Editing a minibinder against a Maf-like protein

A glutamate sits on a helix of our target, a Maf-like protein, with arginine and leucine side chains from a 77-residue minibinder gathered around it. Tyrosines and further charged residues fill out the site.

Here is the target: MKIFVCTSRYLYHTAEPIIEELERCGHEITVPNNYDDAGRENRIKAEQANDYPAWKAEMFRKQSAKVAANDAILVLNFEKEGKPNYIGGATFLEIFKAWELGKKIYFYNPIPDGILRDELLGMNPVILNGNLKAVG

And here is the starting binder: SQEEKARERRMRLAVGRIEMLLEESLAKGVSPEEIREKFEELLDEVVKEAFKDPDATEEMAEEFRKLLYEIYDQYMQ

A model of the two together, with the target as the first chain:
Amino acid sequence: MKIFVCTSRYLYHTAEPIIEELERCGHEITVPNNYDDAGRENRIKAEQANDYPAWKAEMFRKQSAKVAANDAILVLNFEKEGKPNYIGGATFLEIFKAWELGKKIYFYNPIPDGILRDELLGMNPVILNGNLKAVG
Amino acid sequence: SQEEKARERRMRLAVGRIEMLLEESLAKGVSPEEIREKFEELLDEVVKEAFKDPDATEEMAEEFRKLLYEIYDQYMQ
């Protein structure tokens, strides 16, 4: 299966062994924008602030193309800054795109509590609870 | 090979983690001594993880360790 893995740039190191396991199972994995340069967004915001909105828009175009090119997304909603099952703004947009295009949506962990919960329930992800063998 | 591809990916991730640590620590005003300690701890972790595959050599790991120290020197200089 072709899978776009979605997670926060602060969690890429946590994502890597999961990606390696999925590849061992024969899946073809697309990684997030800037997976090999997690600090790029911070540098652009600090050093090229006038360019940041256009850069962010290009990141939206790239992530939308990645959703479209794959059969599914896998959201790695790990804890971030004390918030369990964390889903940020960029990841939420990826989930909505996948729903809009009729793609399969997998969450590693349960749907988080908070302001996005009602919307995420409507997008109806398959909750893996860490069971990667349920993908596909 | 798929193992070589994964090693290269882990090396790139290691650079990103190191750069984020250094950038954020400097922005918060963390002391140079504390930054060095955090850097050396993360360095050991990311080098071990990057070169965990059976075809990796100690020479590759040492060359990568030198690269990460060069990055550290650029940030701290």
């Amino acid at each position: 299966m072709k899978i776009f893995v979605c997670t926060s740039r602060y969690l890429y190191h946590t994502a890597e062994p999961i990606i390696e396991e999925l590849e061992r199972c024969g899946h073809e994995i697309t990684v997030p924008n800037n997976y090999d340069d997690a600090g790029r967004e911070n540098r652009i915001k600090a050093e090229q602030a006038n360019d940041y909105p256009a850069w962010k828009a290009e990141m939206f175009r790239k992530q939308s193309a990645k959703v479209a090119a794959n059969d599914a997304i896998l959201v790695l909603n790990f804890e971030k800054e004390g918030k369990p099952n964390y889903i940020g703004g960029a990841t939420f947009l990826e989930i909505f795109k996948a729903w809009e295009l009729g793609k399969k949506i997998y969450f590693y962990n349960p749907i988080p509590d908070g302001i996005l919960r009602d919307e995420l329930l409507g997008m109806n992800p398959v909750i893996l609870n860490g069971n990667l063998k349920a993908v596909g | 090979s798929q193992e070589e591809k994964a090693r290269e990916r882990r090396m790139r991730l290691a650079v990103g983690r190191i750069e984020m640590l250094l950038e954020e620590s400097l922005a918060k005003g963390v002391s140079p001594e504390e930054i060095r300690e955090k850097f050396e701890e993360l360095l050991d972790e990311v080098v071990k993880e990057a070169f965990k595959d059976p075809d990796a050599t100690e020479e590759m790991a040492e060359e990568f360790r030198k690269l990460l120290y060069e990055i550290y020197d650029q940030y701290m200089q």

Every structure and binding change we discuss is computed, not measured. Each round makes one edit to the parent, the best design so far, and the edited positions all lie on the binder's first helix.

We begin with glutamate in place of Leu13, which rests against the target's Tyr12, Tyr35 and that glutamate, Glu16. The mutant's predicted binding is diminished. No reliable bound arrangement emerges, plausibly because a greasy contact becomes a negative charge beside Glu16.

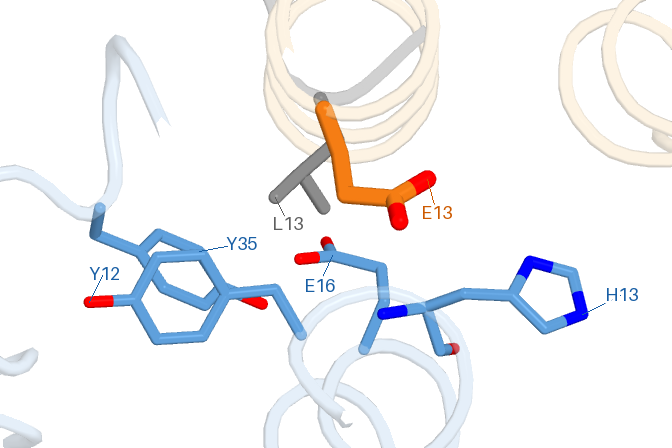
Glutamate (orange) in place of binder Leu13 (gray), with target Tyr12, His13, Glu16 and Tyr35 in blue. These views use one predicted model apiece and draw its polar contacts as dashes; the text goes by what most predictions agree on, which may be fewer bonds.

Next is tyrosine in place of Gly16, which just brushes the target's Ala38. This renders the binder less potent in the prediction. Its placement becomes uncertain; perhaps there is no room for a ring here.

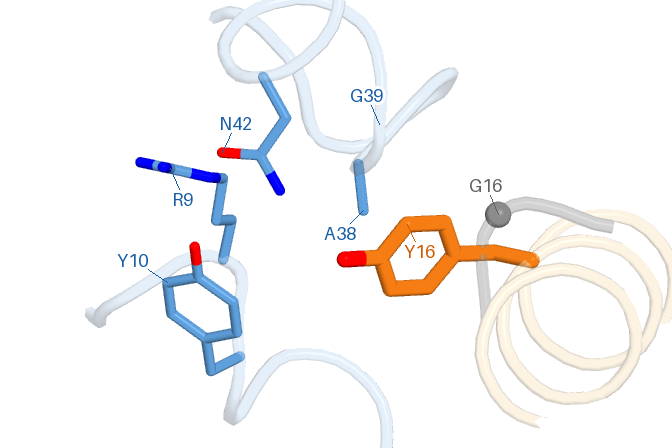
Tyrosine in place of binder Gly16, with target Tyr10, Ala38 and Gly39.

Now we assess arginine in place of Glu19, which forms a salt bridge with the target's Arg43 but also lies near its like-charged Asp37. The variant is predicted to far outperform the parent, and replaces it. Yet the arginine holds no steady target contact, and binder Arg12 stops packing against target Asp36. Relief of repulsion from Asp37 may contribute, though the contacts hardly explain so large a gain.

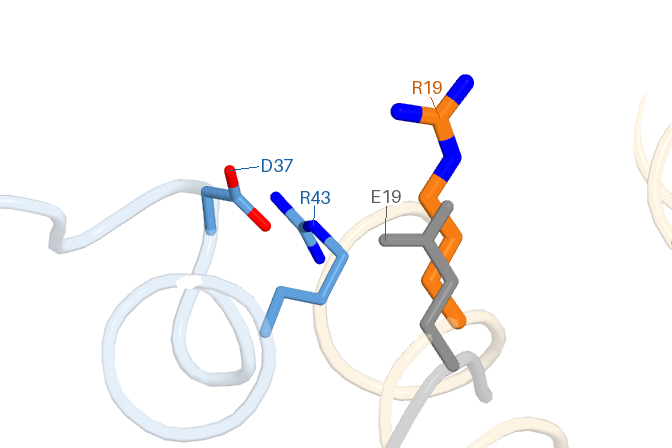
Arginine in place of binder Glu19, with target Asp37 and Arg43.

Consider tyrosine in place of Arg12, which now only grazes the target's Asp36. Modelled binding is preserved, and we keep the parent. The ring lies against Asp36, and binder Gln2 meets target Glu23, apparently to little net effect.

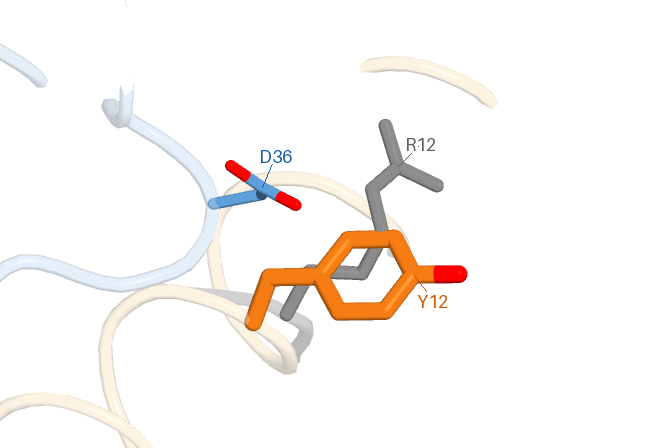
Tyrosine in place of binder Arg12, with target Asp36.

What about serine in place of Arg17, which leans on the target's His13? This edit is predicted to make the binder far less potent. The complex can no longer be modelled with confidence, which suggests that the long side chain supplies support that serine cannot.

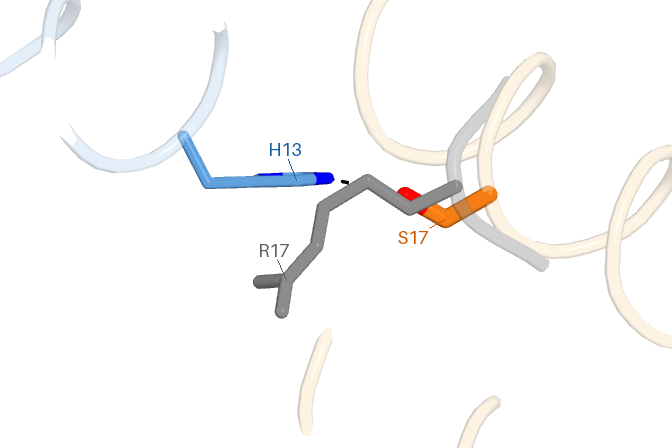
Serine in place of binder Arg17, with target His13.

Toward the start of the helix, we assess arginine in place of Ala6, which scarcely reaches the target's Glu16 and Glu20. The variant outperforms the parent in the computation and is carried forward. Arginine packs against target Glu20 and pairs with target Glu23, while binder Glu3 gains a salt bridge to target Arg24. These gains probably outweigh the new arginine's closeness to the positive Arg24.

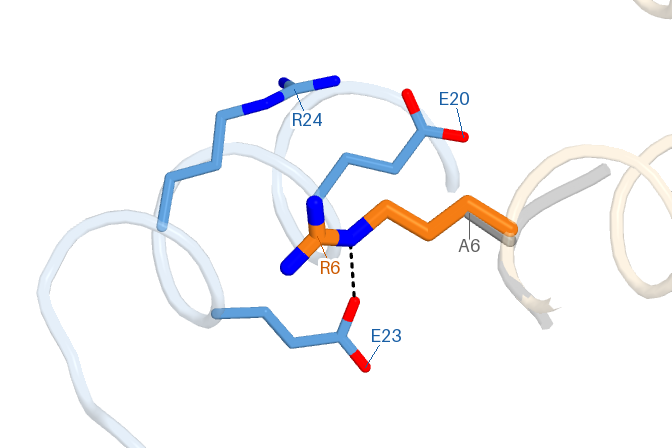
Arginine in place of binder Ala6, with target Glu20, Glu23 and Arg24.

Then comes glycine in place of Arg19, which in this parent pairs with the target's Asp37 and sits near its Arg43. Predicted binding is diminished. Glycine makes no lasting contact, and binder Arg12 loses its bridge to target Asp36. Removing positive charge near this acidic loop may hurt, as may glycine's tendency to loosen a helix.

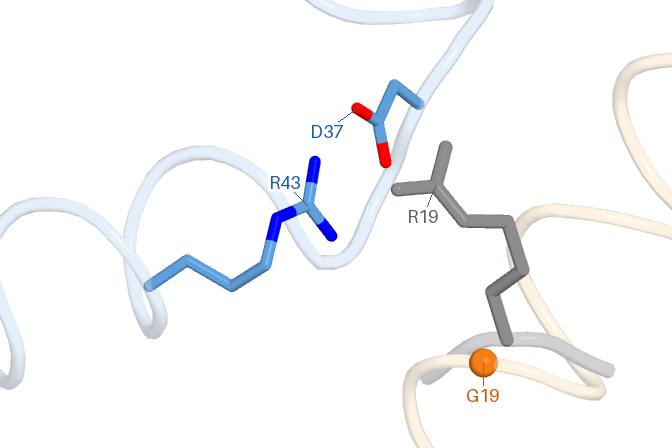
Glycine in place of binder Arg19, with target Asp37 and Arg43.

Take histidine in place of Arg6, which touches the target's Glu20 and bridges to its Glu23, close to its Arg24. The edit renders the binder more potent in the model, giving us a new parent. Histidine keeps the packing and hydrogen-bonds to target Glu23, although binder Lys52 loses its bridge to Glu20. Being mostly neutral, histidine may engage the acids without repelling Arg24.

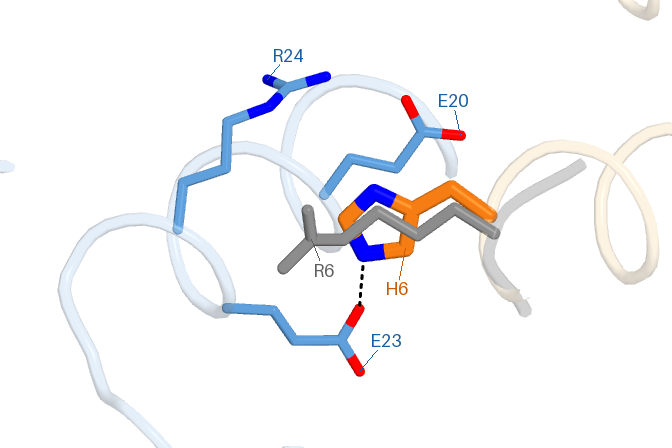
Histidine in place of binder Arg6, with target Glu20, Glu23 and Arg24.

We assess tyrosine in place of Leu13, currently nestled against the target's Glu16 and Tyr35. The variant is predicted to underperform the parent badly. The ring instead contacts target Tyr12 and His13, hydrogen-bonding to the latter's backbone. It seems too bulky for leucine's spot, and its new contacts apparently do not compensate.

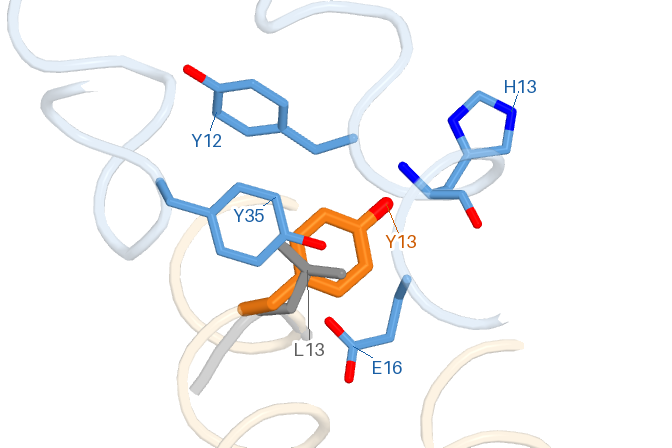
Tyrosine in place of binder Leu13, with target Tyr12, His13, Glu16 and Tyr35.

Now aspartate goes in place of His6, which lies against the target's Glu20 and hydrogen-bonds to its Glu23. Computed binding is greatly diminished. Aspartate still touches Glu20, but the hydrogen bond is gone, and both glutamates likely repel its charge.

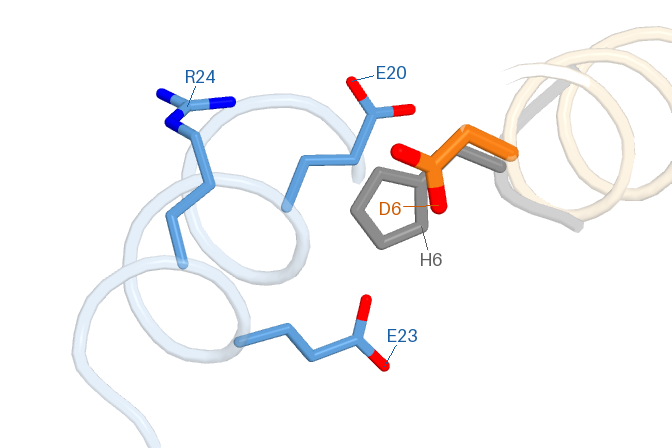
Aspartate in place of binder His6, with target Glu20, Glu23 and Arg24.

Farther along, we have leucine in place of Met20, which covers the target's Tyr10, Ala38 and Gly39. The binder is expected to be about as potent as before, so methionine stays. Leucine retains Tyr10 and Ala38 but not Gly39, and binder Arg19 regains a bridge to target Asp37. Either hydrophobic side chain appears to serve.

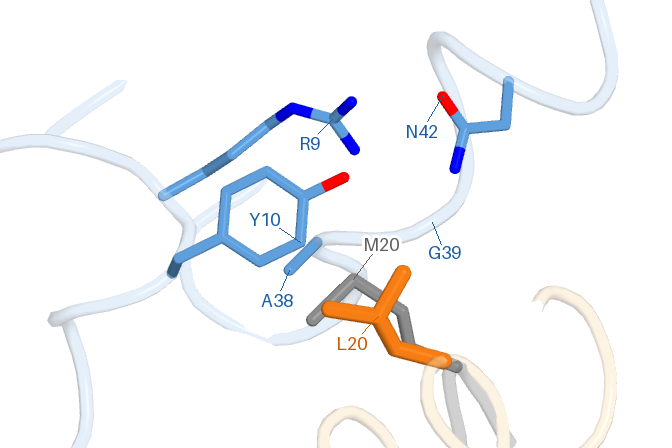
Leucine in place of binder Met20, with target Tyr10, Ala38 and Gly39.

We assess lysine in place of the binder's Arg9, which packs against target Glu16 and Tyr35 and forms salt bridges with target Glu16 and Glu23. In the prediction, the variant falls far short of the parent. Lysine keeps only the packing against Glu16, and binder Arg10 stops packing there. Charge alone seems insufficient: arginine's broad, flat tip can span acids in a way that lysine's amine cannot.

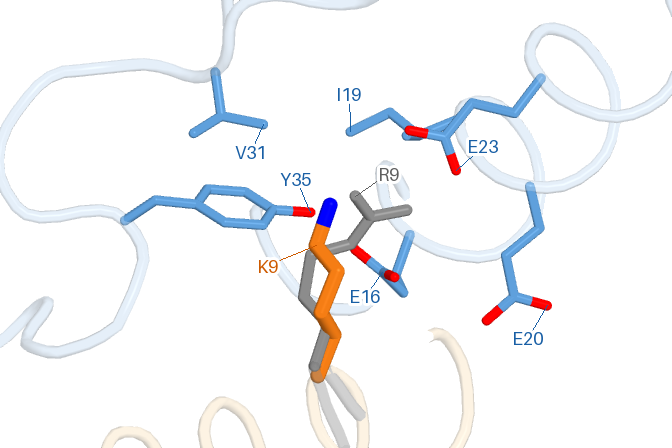
Lysine in place of binder Arg9, with target Glu16, Glu23 and Tyr35.

This round puts isoleucine in place of His6, the partner of the target's Glu20 and Glu23. The mutant's predicted binding is sharply diminished. Packing against Glu20 survives, but isoleucine cannot hydrogen-bond to target Glu23, suggesting that this polar link matters.

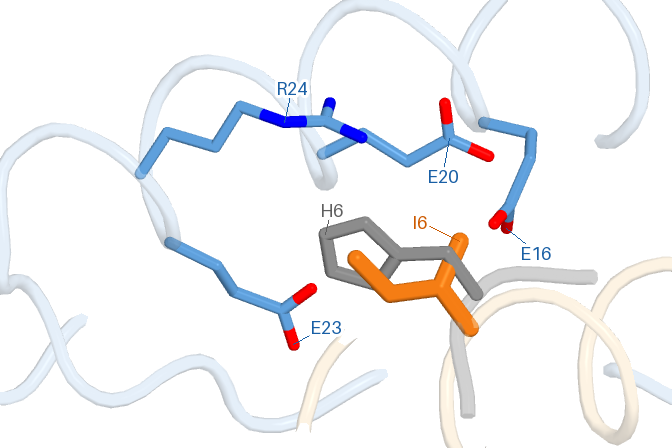
Isoleucine in place of binder His6, with target Glu20 and Glu23.

Next is aspartate in place of Met20, which rests on the target's Tyr10, Ala38 and Gly39. The edit leaves the binder less potent in the model. Aspartate bridges to the target's Arg9 and still touches Gly39, but gives up Tyr10 and Ala38, while binder Glu24 loses its hydrogen bond to Tyr10. The new charge pair probably cannot repay those losses.

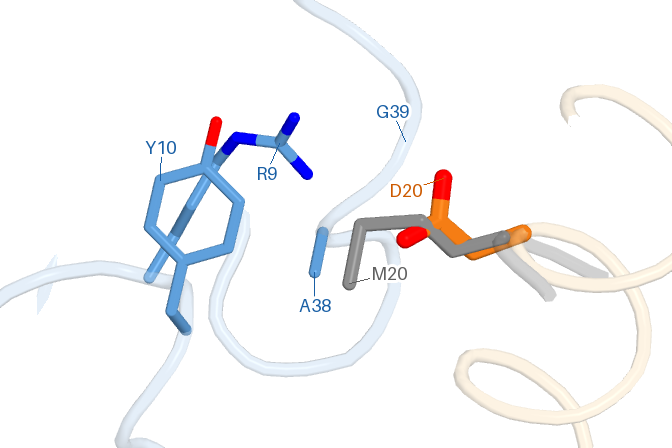
Aspartate in place of binder Met20, with target Arg9, Tyr10, Ala38 and Gly39.

We assess lysine in place of Arg12, which in this parent forms a salt bridge with the target's Asp36. The variant is predicted to perform like the parent, which we retain. Lysine only skims Asp36, so that bridge seems dispensable.

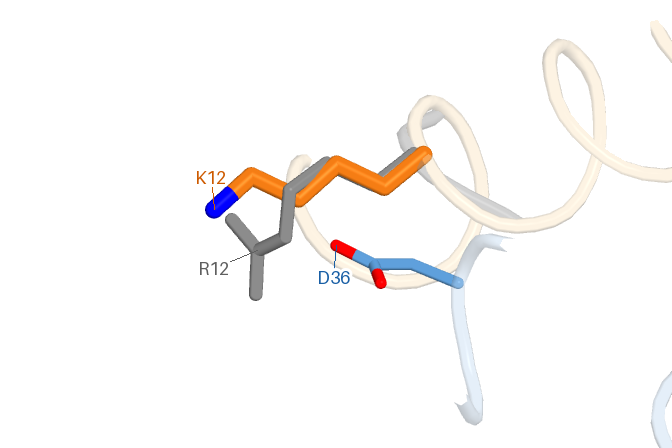
Lysine in place of binder Arg12, with target Asp36.

Consider asparagine in place of Leu13, packed against the target's Glu16 and Tyr35. Modelled binding is diminished. Asparagine hydrogen-bonds to Glu16 and still touches Tyr35; elsewhere, binder His6 meets target Arg24 and binder Arg19 pairs with target Asp37. These contacts do not explain the decline, though a polar amide may pay more than leucine does to shed its water.

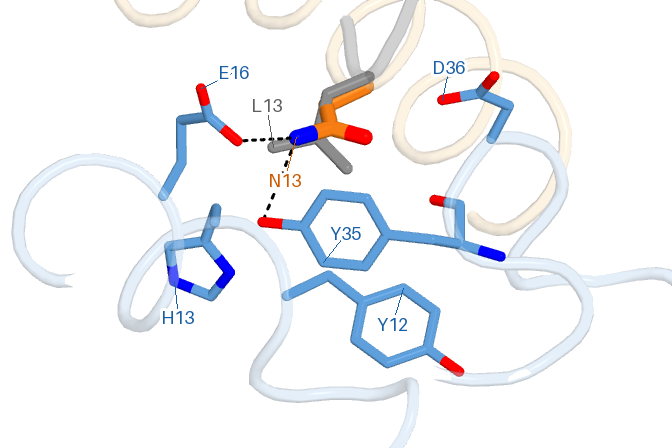
Asparagine in place of binder Leu13, with target Glu16 and Tyr35.

The best design, then, carries histidine in place of Ala6 and arginine in place of Glu19. It is predicted to bind far better than the start, with a confidently modelled interface.

Here is its sequence: SQEEKHRERRMRLAVGRIRMLLEESLAKGVSPEEIREKFEELLDEVVKEAFKDPDATEEMAEEFRKLLYEIYDQYMQ

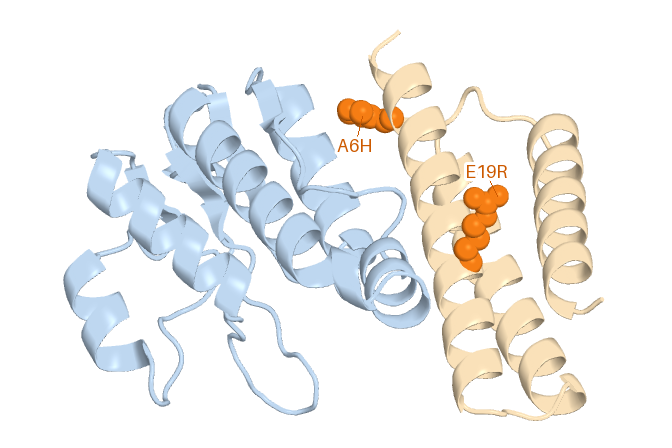
The whole final complex, with the target pale blue, the binder pale orange and its changed side chains, His6 and Arg19, as orange spheres.

So what does this target want? Along its acidic helix, the predictions favor a binder with Arg9 spanning target Glu16 and Glu23, Leu13 against target Glu16 and Tyr35, and Arg17 on target His13. At binder position 6, they favor a side chain that can donate a hydrogen bond to target Glu23, with histidine ahead of arginine.

Farther along the binder, they favor arginine over glutamate or glycine at position 19, although its contact with target Asp37 comes and goes, and hydrophobic methionine or leucine at position 20, against target Tyr10 and Ala38. Position 12 accepts arginine, lysine or tyrosine. The binder's Gln2, Arg10, Glu23 and Glu24 also contact the target, but remain untested.

The predictions disfavor acids at binder positions 6, 13, 19 and 20, tyrosine at 13 or 16, asparagine at 13, isoleucine at 6, serine at 17, and even the seemingly conservative lysine at 9.